Substitutions in an antibody Fv against a DUF493 domain-containing protein

Target, a DUF493 domain-containing protein from a Deltaproteobacteria bacterium (residues unprefixed): MIDEGVRGFPCFYTFKVFGRRDDAFCERVRAVVAARAGAVALDSVRVRTSEHGKYLCISILTHLHSRDQMELIYGDLRAEQDVLLCL

Starting Fv (heavy chain H: and light chain L:, each numbered sequentially): VH: EVQLVESGGGVVQPGGSLRLSCVASGFTVRDSHFNWVRQAPGKGLEWVAFVLRRIEITYYAESVRGRFTISRDDSKNTVFLQMDSLRPEDTAIYYCAKLNVEFDDSDELTVDWHWGQGTLVTVSS VL: QSALTQPASVSGSPGQSITISCTGTSSANLGNEIVSWYRQHPGEAPKAIIFDEDLRPSGISNRFSGSKFGNTASLTISGLQAEDEADYYCAAKTKGGDWLFGGGTKVTVL

A model of the two together, with the target as the first chain:
């Protein structure tokens, strides 16, 4: 049950968000997830930066309790500025 | 080689229904986001619907919400667009498009956006 | 009715640079959004050419570049060639997250 994510809740799920690099973007993405899922520990967030530093991928390991919660998080992430893609 | 092939277009009267298929080859449909985008004759592009990879989270343009349904069948490697309550303004070529983004081995961001050739839907009396 | 405004046509001679504008309307503020550009040759499906300002899909020439200033995004084609003759569309998300395309610009190579 790795990529489907979710045959049952609660579960651990990783949101991946690609976007433009800046400190405000990363903080906005983390806050968006935390607003729906509760506190996001610092070690639950991983950032990978493109070779020239213009783009990043933010990975956030999240403990999800329902499909509705997952859908709300994806909706909020979809609406964020400078988001290229959410996985 | 990535390919997307749309089918199921045709002529239908207003109020009718059609189901479009988008068969993927060269990759697993489960692992990509998909969009339907349409183009009315002589007009520009209009986004229609979206489905998230792996999970059935969907979004629709206001003009089609409640009438169209995007879905995915991983066993057939196919994306569908069910179109109900069709109207003359739905007449268009409908394109299926996949999107993926990832870092390559050199940490360069790569974008993989491919479109099919489209299938024509004509809604007229 | 498009929420993103593009000129109907732009022309140039081989070797020249041309620029296509894409301006947001009251419902779209492009300064905060990623703008993408698509090329469509006659009778063919669209093809993505630029995401954001300079993120090019594999196989797209660096002759294509994007920029954004205020509420206007621009696509620049340098070293214009005959095969650049096509329709070009910009696209961006609305405030609600839905994608919108511009009305398209026909590029003619003289």
């Amino acid at each position: 049950m790795i990529d489907e994510g979710v045959r049952g809740f609660p579960c651990f799920y990783t949101f991946k968000v690609f976007g433009r690099r800046d400190d405000a973007f990363c903080e906005r993405v983390r806050a968006v997830v935390a607003a729906r899922a509760g506190a996001v520990a610092l070690d639950s967030v991983r950032v990978r930066t493109s070779e020239h530093g213009k783009y990043l991928c933010i990975s956030i390991l999240t403990h999800l309790h329902s499909r509705d919660q997952m859908e709300l998080i994806y909706g909020d992430l979809r609406a964020e500025q400078d988001v290229l893609l959410c996985l | 080689e990535v390919q997307l092939v749309e089918s199921g277009g045709g002529v239908v009267q207003p109020g009718g229904s059609l189901r479009l298929s988008c068969v993927a080859s060269g990759f697993t449909v489960r692992d990509s986001h998909f969009n339907w985008v349409r183009q009315a004759p002589g007009k520009g592009l209009e986004w229609v619907a979206f489905v998230l990879r792996r999970i059935e989270i969907t979004y629709y343009a206001e003009s089609v919400r409640g009438r169209f349904t995007i879905s995915r069948d991983d066993s057939k490697n196919t994306v569908f667009l069910q179109m109900d309550s069709l109207r003359p303004e739905d007449t268009a070529i409908y394109y299926c498009a996949k999107l993926n983004v990832e870092f390559d081995d050199s940490d360069e961001l790569t974008v993989d956006w491919h479109w099919g050739q489209g299938t024509l839907v004509t809604v007229s009396s | 009715q498009s929420a993103l405004t593009q000129p109907a046509s732009v022309s140039g001679s081989p070797g020249q640079s041309i620029t296509i504008s894409c301006t947001g309307t009251s419902s779209a503020n492009l300064g905060n959004e990623i703008v993408s550009w698509y090329r469509q040759h006659p009778g063919e499906a669209p093809k993505a050419i630029i995401f954001d300002e300079d993120l090019r899909p594999s196989g797209i020439s660096n002759r294509f570049s994007g920029s954004k200033f205020g509420n206007t995004a621009s696509l620049t084609i340098s070293g214009l060639q005959a095969e650049d003759e096509a329709d070009y569309y910009c696209a961006a998300k609305t405030k609600g997250g839905d994608w919108l395309f511009g009305g398209g610009t026909k590029v003619t190579v003289l």

Nothing here is measured: all structures and effects on binding are a model's predictions.

Design 1. H:Y59G + H:S106A + H:D107N is predicted to impair binding. H:Gly59 gives up the tyrosine's packing against target Arg78 and its hydrogen bond to the Gly75 backbone. H:Asn107 trades a salt bridge with Arg48 for hydrogen bonds to Arg48 and the Thr49 backbone, while H:Ala106 stays peripheral. The missing ring is a plausible cost. The starting Fv remains the working design until a variant improves on it.

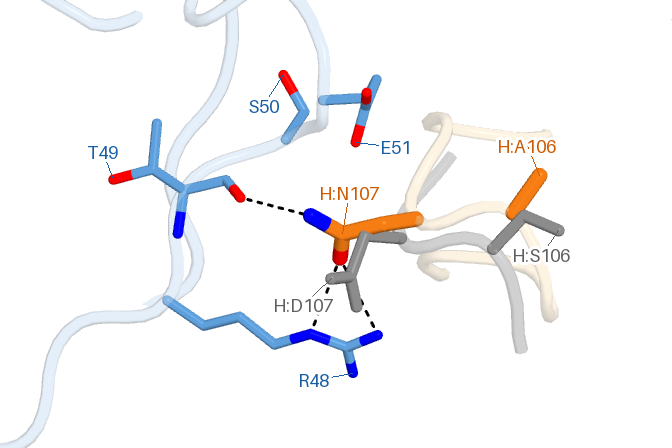
H:D107N + H:S106A near target Arg48, Thr49 and Glu51, with old side chains gray, new ones orange and target residues blue. These views use one predicted model apiece and draw its polar contacts as dashes; the discussion ignores those that don't recur across predictions.

Design 2. H:R54K + H:D107G + H:E108R leaves predicted affinity about the same. H:Gly107 loses the Arg48 salt bridge but keeps its backbone hydrogen bond with Glu51. H:Arg108 removes a negative charge beside Glu51 at the price of a hydrogen bond to His52, and H:Lys54 takes over from H:Arg30 in pairing with Glu4. Gains and losses may cancel.

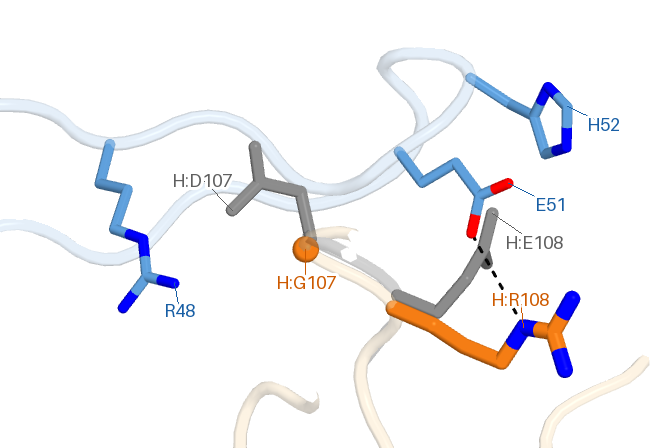
H:D107G + H:E108R beside target Arg48, Glu51 and His52.

Design 3. With H:L52M + H:V101L, predicted affinity is higher. H:Met52 rests against Tyr74 as the leucine does. H:Leu101, a carbon larger than valine, retains Phe18 and Leu85 and also reaches Leu84. Fuller coverage of this hydrophobic patch probably helps, though neither substitution is tested alone. Both enter the working design.

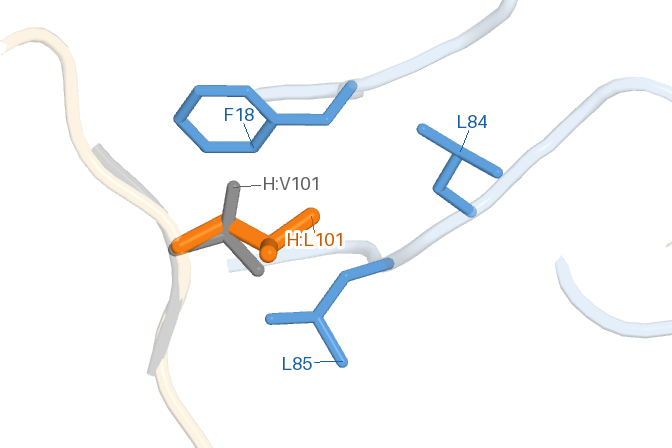
H:V101L with target Phe18, Leu84 and Leu85.

Design 4. H:R30V + L:G96W lowers predicted affinity. H:Val30 cannot replace the arginine's salt bridge with Asp3, and L:Trp96 adds bulk without finding a stable contact. Either the lost charge pair or the loss of a flexible loop glycine could be responsible.

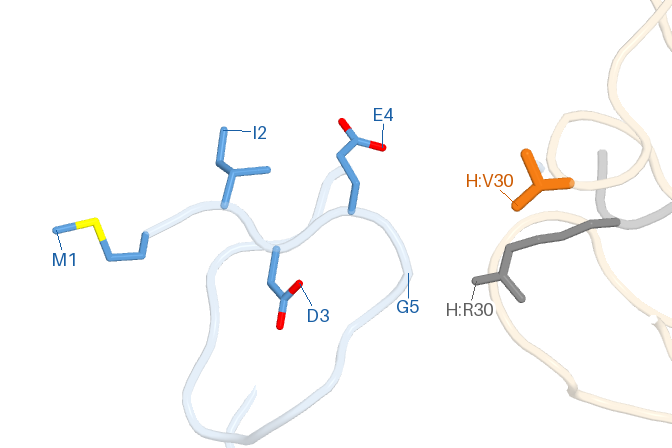
H:R30V near target residues Met1 to Gly5.

Design 5. H:R54F + H:D107N makes little difference to predicted binding. H:Phe54 only grazes the target, like the arginine it replaces. H:Asn107 again exchanges the Arg48 salt bridge for hydrogen bonds. That this is tolerated points toward H:Y59G as the likelier problem in design 1.

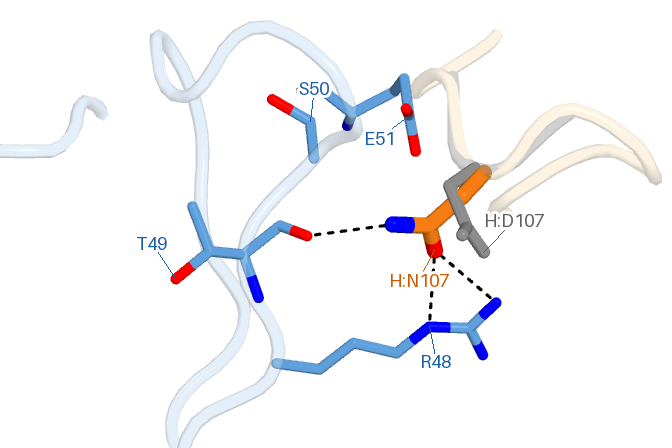
H:D107N alongside target residues Arg48 to Glu51.

Design 6. H:I55V + H:D107G + L:E33K is predicted to improve binding. The smaller H:Val55 keeps Met70 and adds contact with Tyr13 and a backbone hydrogen bond to Arg67. H:Gly107 sheds the Arg48 salt bridge but also a likely repulsion with Glu51, whose backbone it still holds. L:Lys33 lies against Gln81 instead of bonding to Arg20, and neighboring L:Ile34 gains a backbone hydrogen bond with Gln81. The credit cannot be divided, and all three substitutions carry forward.

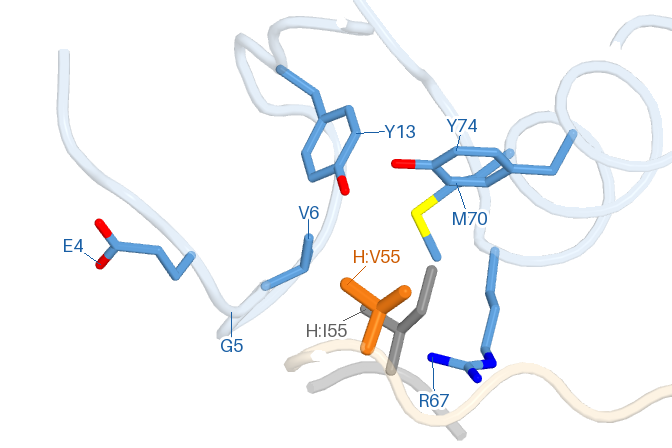
H:I55V among target Tyr13, Arg67, Met70 and Tyr74.

Design 7. Predicted affinity is much lower with H:Y59D + H:F103Y + H:E108D. H:Asp59 forms a salt bridge with Arg78 in place of ring packing. H:Tyr103 keeps most of the phenylalanine's contacts but loses Thr49. The shorter H:Asp108 no longer bonds to His52 and places its charge near Glu51. The new salt bridge apparently cannot offset these changes.

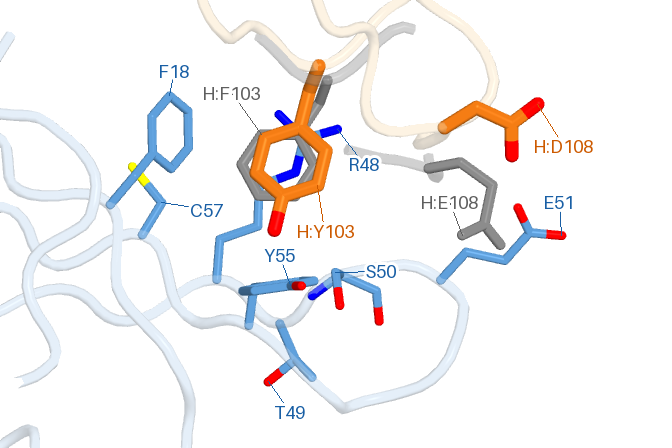
H:F103Y + H:E108D with target Phe18, Arg48, Thr49, Glu51 and Cys57.

Design 8. H:R54K + L:I34G + L:T94L is predicted to be roughly neutral. H:Lys54 drops the Glu4 salt bridge, L:Gly34 loses packing against Asp82 and Leu84, and both light-chain positions lose backbone hydrogen bonds to Gln81. New backbone bonds from L:Asn29 and L:Leu30 to Gln81 may compensate.

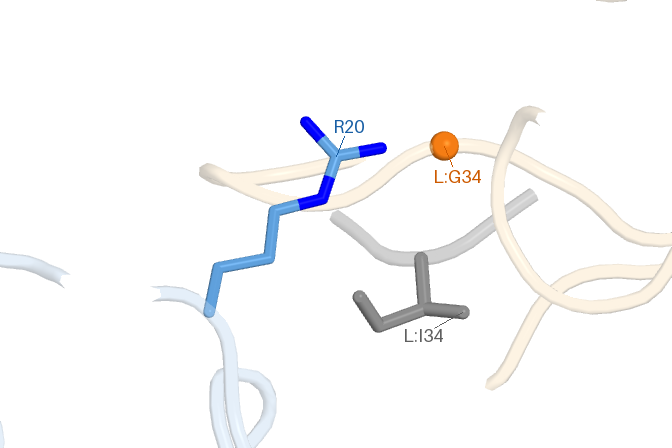
L:I34G near target Arg20, with the old binder overlaid on the new pose.

Design 9. H:M52Y + H:V55G + L:D54E is predicted to impair binding severely. H:Tyr52 still meets Tyr74, but H:Gly55 lets go of Tyr13, Met70 and Arg67. L:Glu54 keeps the aspartate's charge yet loses its salt bridge with Lys54 and hydrogen bond to Tyr55, suggesting that side-chain length matters there.

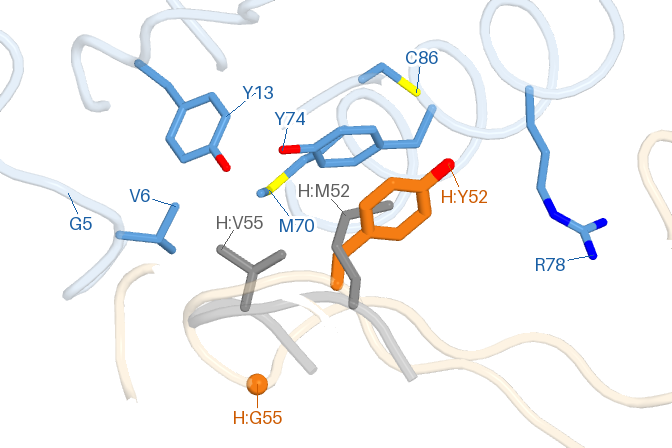
H:V55G + H:M52Y near target Tyr13, Met70 and Tyr74.

Design 10. For H:H33Y + H:R54S + L:D52N, predicted affinity is far lower. The larger H:Tyr33 retains Leu85 but loses Leu87 and the histidine's hydrogen bond to the Cys86 backbone. Neutral L:Asn52 still bonds to Tyr55 but forfeits the Arg20 salt bridge and its packing. H:Ser54 loses Glu4, probably a lesser cost, since design 8 tolerates that loss.

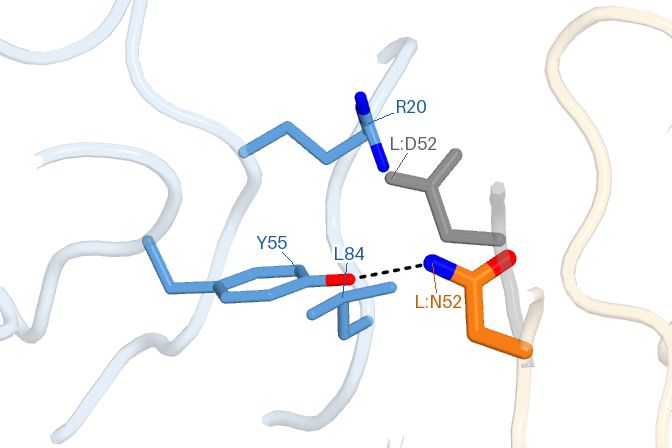
L:D52N with target Arg20, Tyr55 and Leu84.

Design 11. H:R53S + L:K93Q + L:G97N sharply lowers predicted affinity. L:Lys93 bonds to the backbone of Arg78, Glu80 and Val83, a role suited to an ammonium group among carbonyl oxygens, and glutamine keeps none of these bonds. H:Ser53 largely withdraws from Leu87. New packing of L:Asn97 against Arg78 appears to be poor compensation.

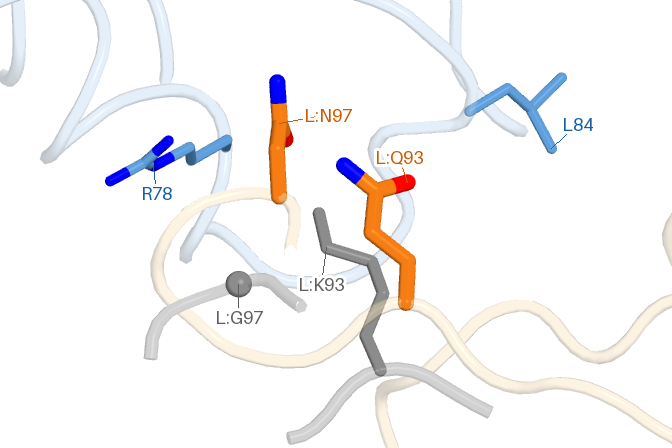
L:K93Q + L:G97N near target Arg78 and Leu84, with the old binder overlaid on the new pose.

Design 12. H:D104F + L:K93A + L:G97P is predicted to impair binding. L:Ala93 also lacks the lysine's hydrogen bonds, and the Fv shifts on the target. H:Phe104 now meets Arg48 and Ser50, and L:Pro97 meets Leu85 and Leu87. However, H:His33 and H:Leu99 lose Leu85 and the Cys86 bond breaks, so the new packing seems to displace more useful contacts.

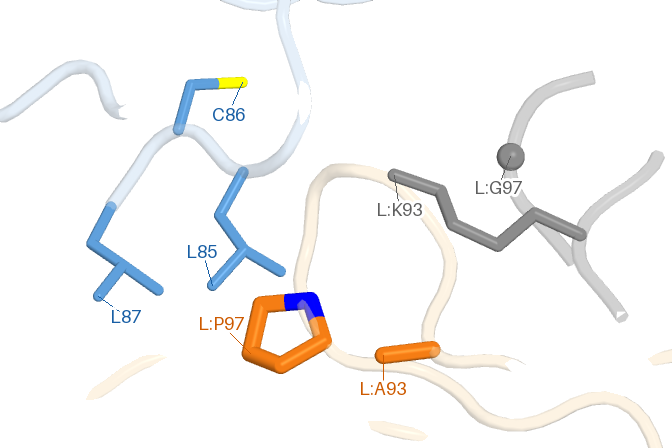
L:K93A + L:G97P near target Leu85 to Leu87, with the old binder overlaid on the new pose.

Design 13. Predicted affinity is lower after H:R53G + H:R54L + H:V55I. H:Gly53 leaves Leu87, and H:Leu54 swaps the Glu4 salt bridge for contact with Gly5. H:Ile55 adds Gly5 and Val6, while its backbone bond to Arg67 passes to H:Glu56. Removal of the H:Arg53 side chain is one plausible cause.

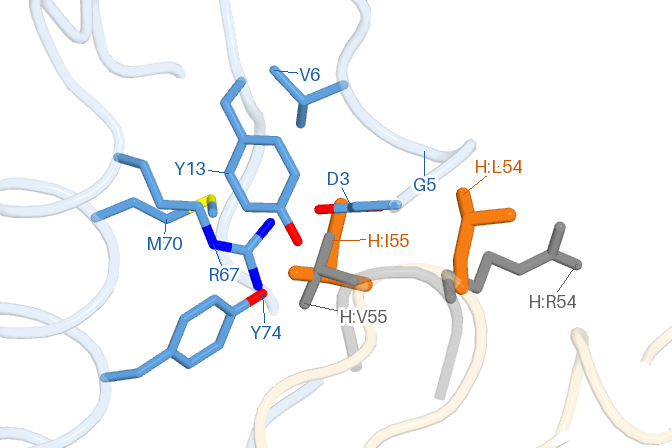
H:V55I + H:R54L among target Gly5, Val6, Tyr13, Arg67 and Met70.

Design 14. H:D31E + H:R54K + H:W113N gives higher predicted affinity. Heavy-chain positions 31 and 113 make no lasting target contact before or after, and H:Lys54 loses the Glu4 salt bridge. The contacts do not explain the gain. All three substitutions join the working design.

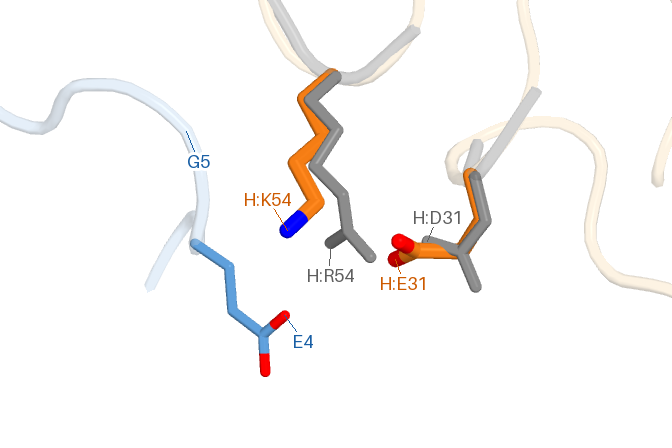
H:R54K + H:D31E with target Glu4 and Gly5.

Design 15. H:R53I + L:N32R + L:D54W is predicted to impair binding. H:Ile53 preserves contact with Leu87. L:Arg32 gains a salt bridge with Asp82 and backbone hydrogen bonds, but approaches positively charged Arg28. L:Trp54 lies against Lys54 and Tyr55 without the aspartate's polar bonds, and L:Glu53 also loses its Lys54 salt bridge. Poorer charge matching may outweigh the added contacts.

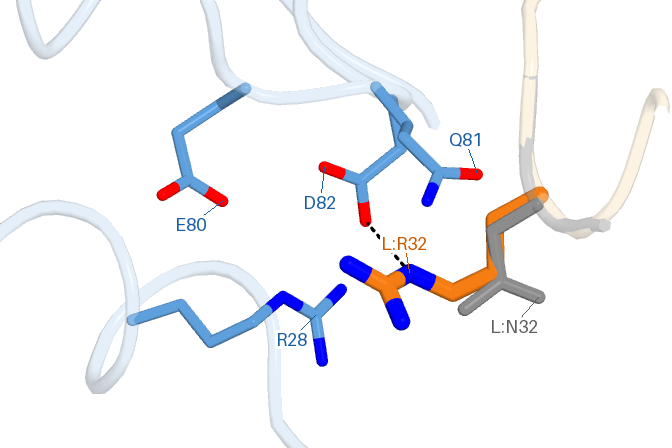
L:N32R with target Arg28, Glu80, Gln81 and Asp82.

Design 14 is the best overall, with predicted affinity far higher than the starting Fv and a confidently modelled interface. It carries H:D31E + H:L52M + H:R54K + H:I55V + H:V101L + H:D107G + H:W113N + L:E33K.

Final Fv: VH: EVQLVESGGGVVQPGGSLRLSCVASGFTVRESHFNWVRQAPGKGLEWVAFVMRKVEITYYAESVRGRFTISRDDSKNTVFLQMDSLRPEDTAIYYCAKLNLEFDDSGELTVDNHWGQGTLVTVSS VL: QSALTQPASVSGSPGQSITISCTGTSSANLGNKIVSWYRQHPGEAPKAIIFDEDLRPSGISNRFSGSKFGNTASLTISGLQAEDEADYYCAAKTKGGDWLFGGGTKVTVL

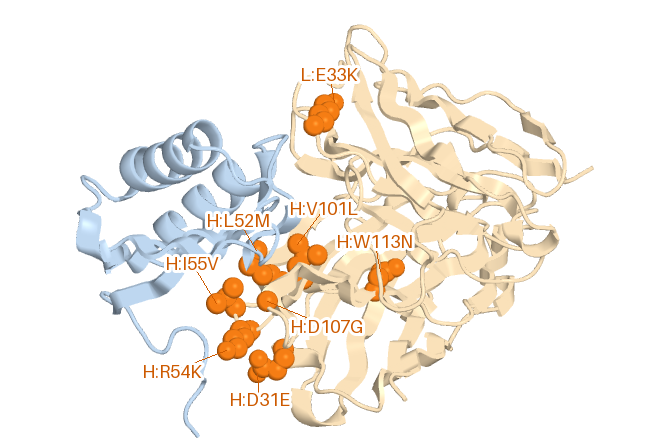
The final complex, with the target pale blue, the binder pale orange and side chains that differ from the start as orange spheres.

Because substitutions come in groups, preferences at single positions are inferences. The predictions favor hydrophobic cover for the target's strands around Phe18, Leu84 and Leu85, supplied by H:Leu99, H:Leu101, H:Phe103 and H:Leu109, with H:His33 bonding to the Cys86 backbone. Along the target helix, they favor compact H:Val55 at Met70, flexible H:Met52 at Tyr74 and aromatic H:Tyr59 at Arg78. The preferred polar partners are H:Arg30 for Asp3, H:Glu108 for His52, L:Asp52 for Arg20, L:Asp54 for Lys54, and L:Lys93 for the backbone around Glu80.

Heavy-chain position 54 tolerates several side chains, and glycine suffices at position 107, where the backbone hydrogen bond persists. The predictions disfavor designs that strip the side chains from heavy-chain positions 53, 55 or 59, replace H:His33 or L:Lys93, or alter the charge or reach of L:Asp52 and L:Asp54, even when new contacts form elsewhere.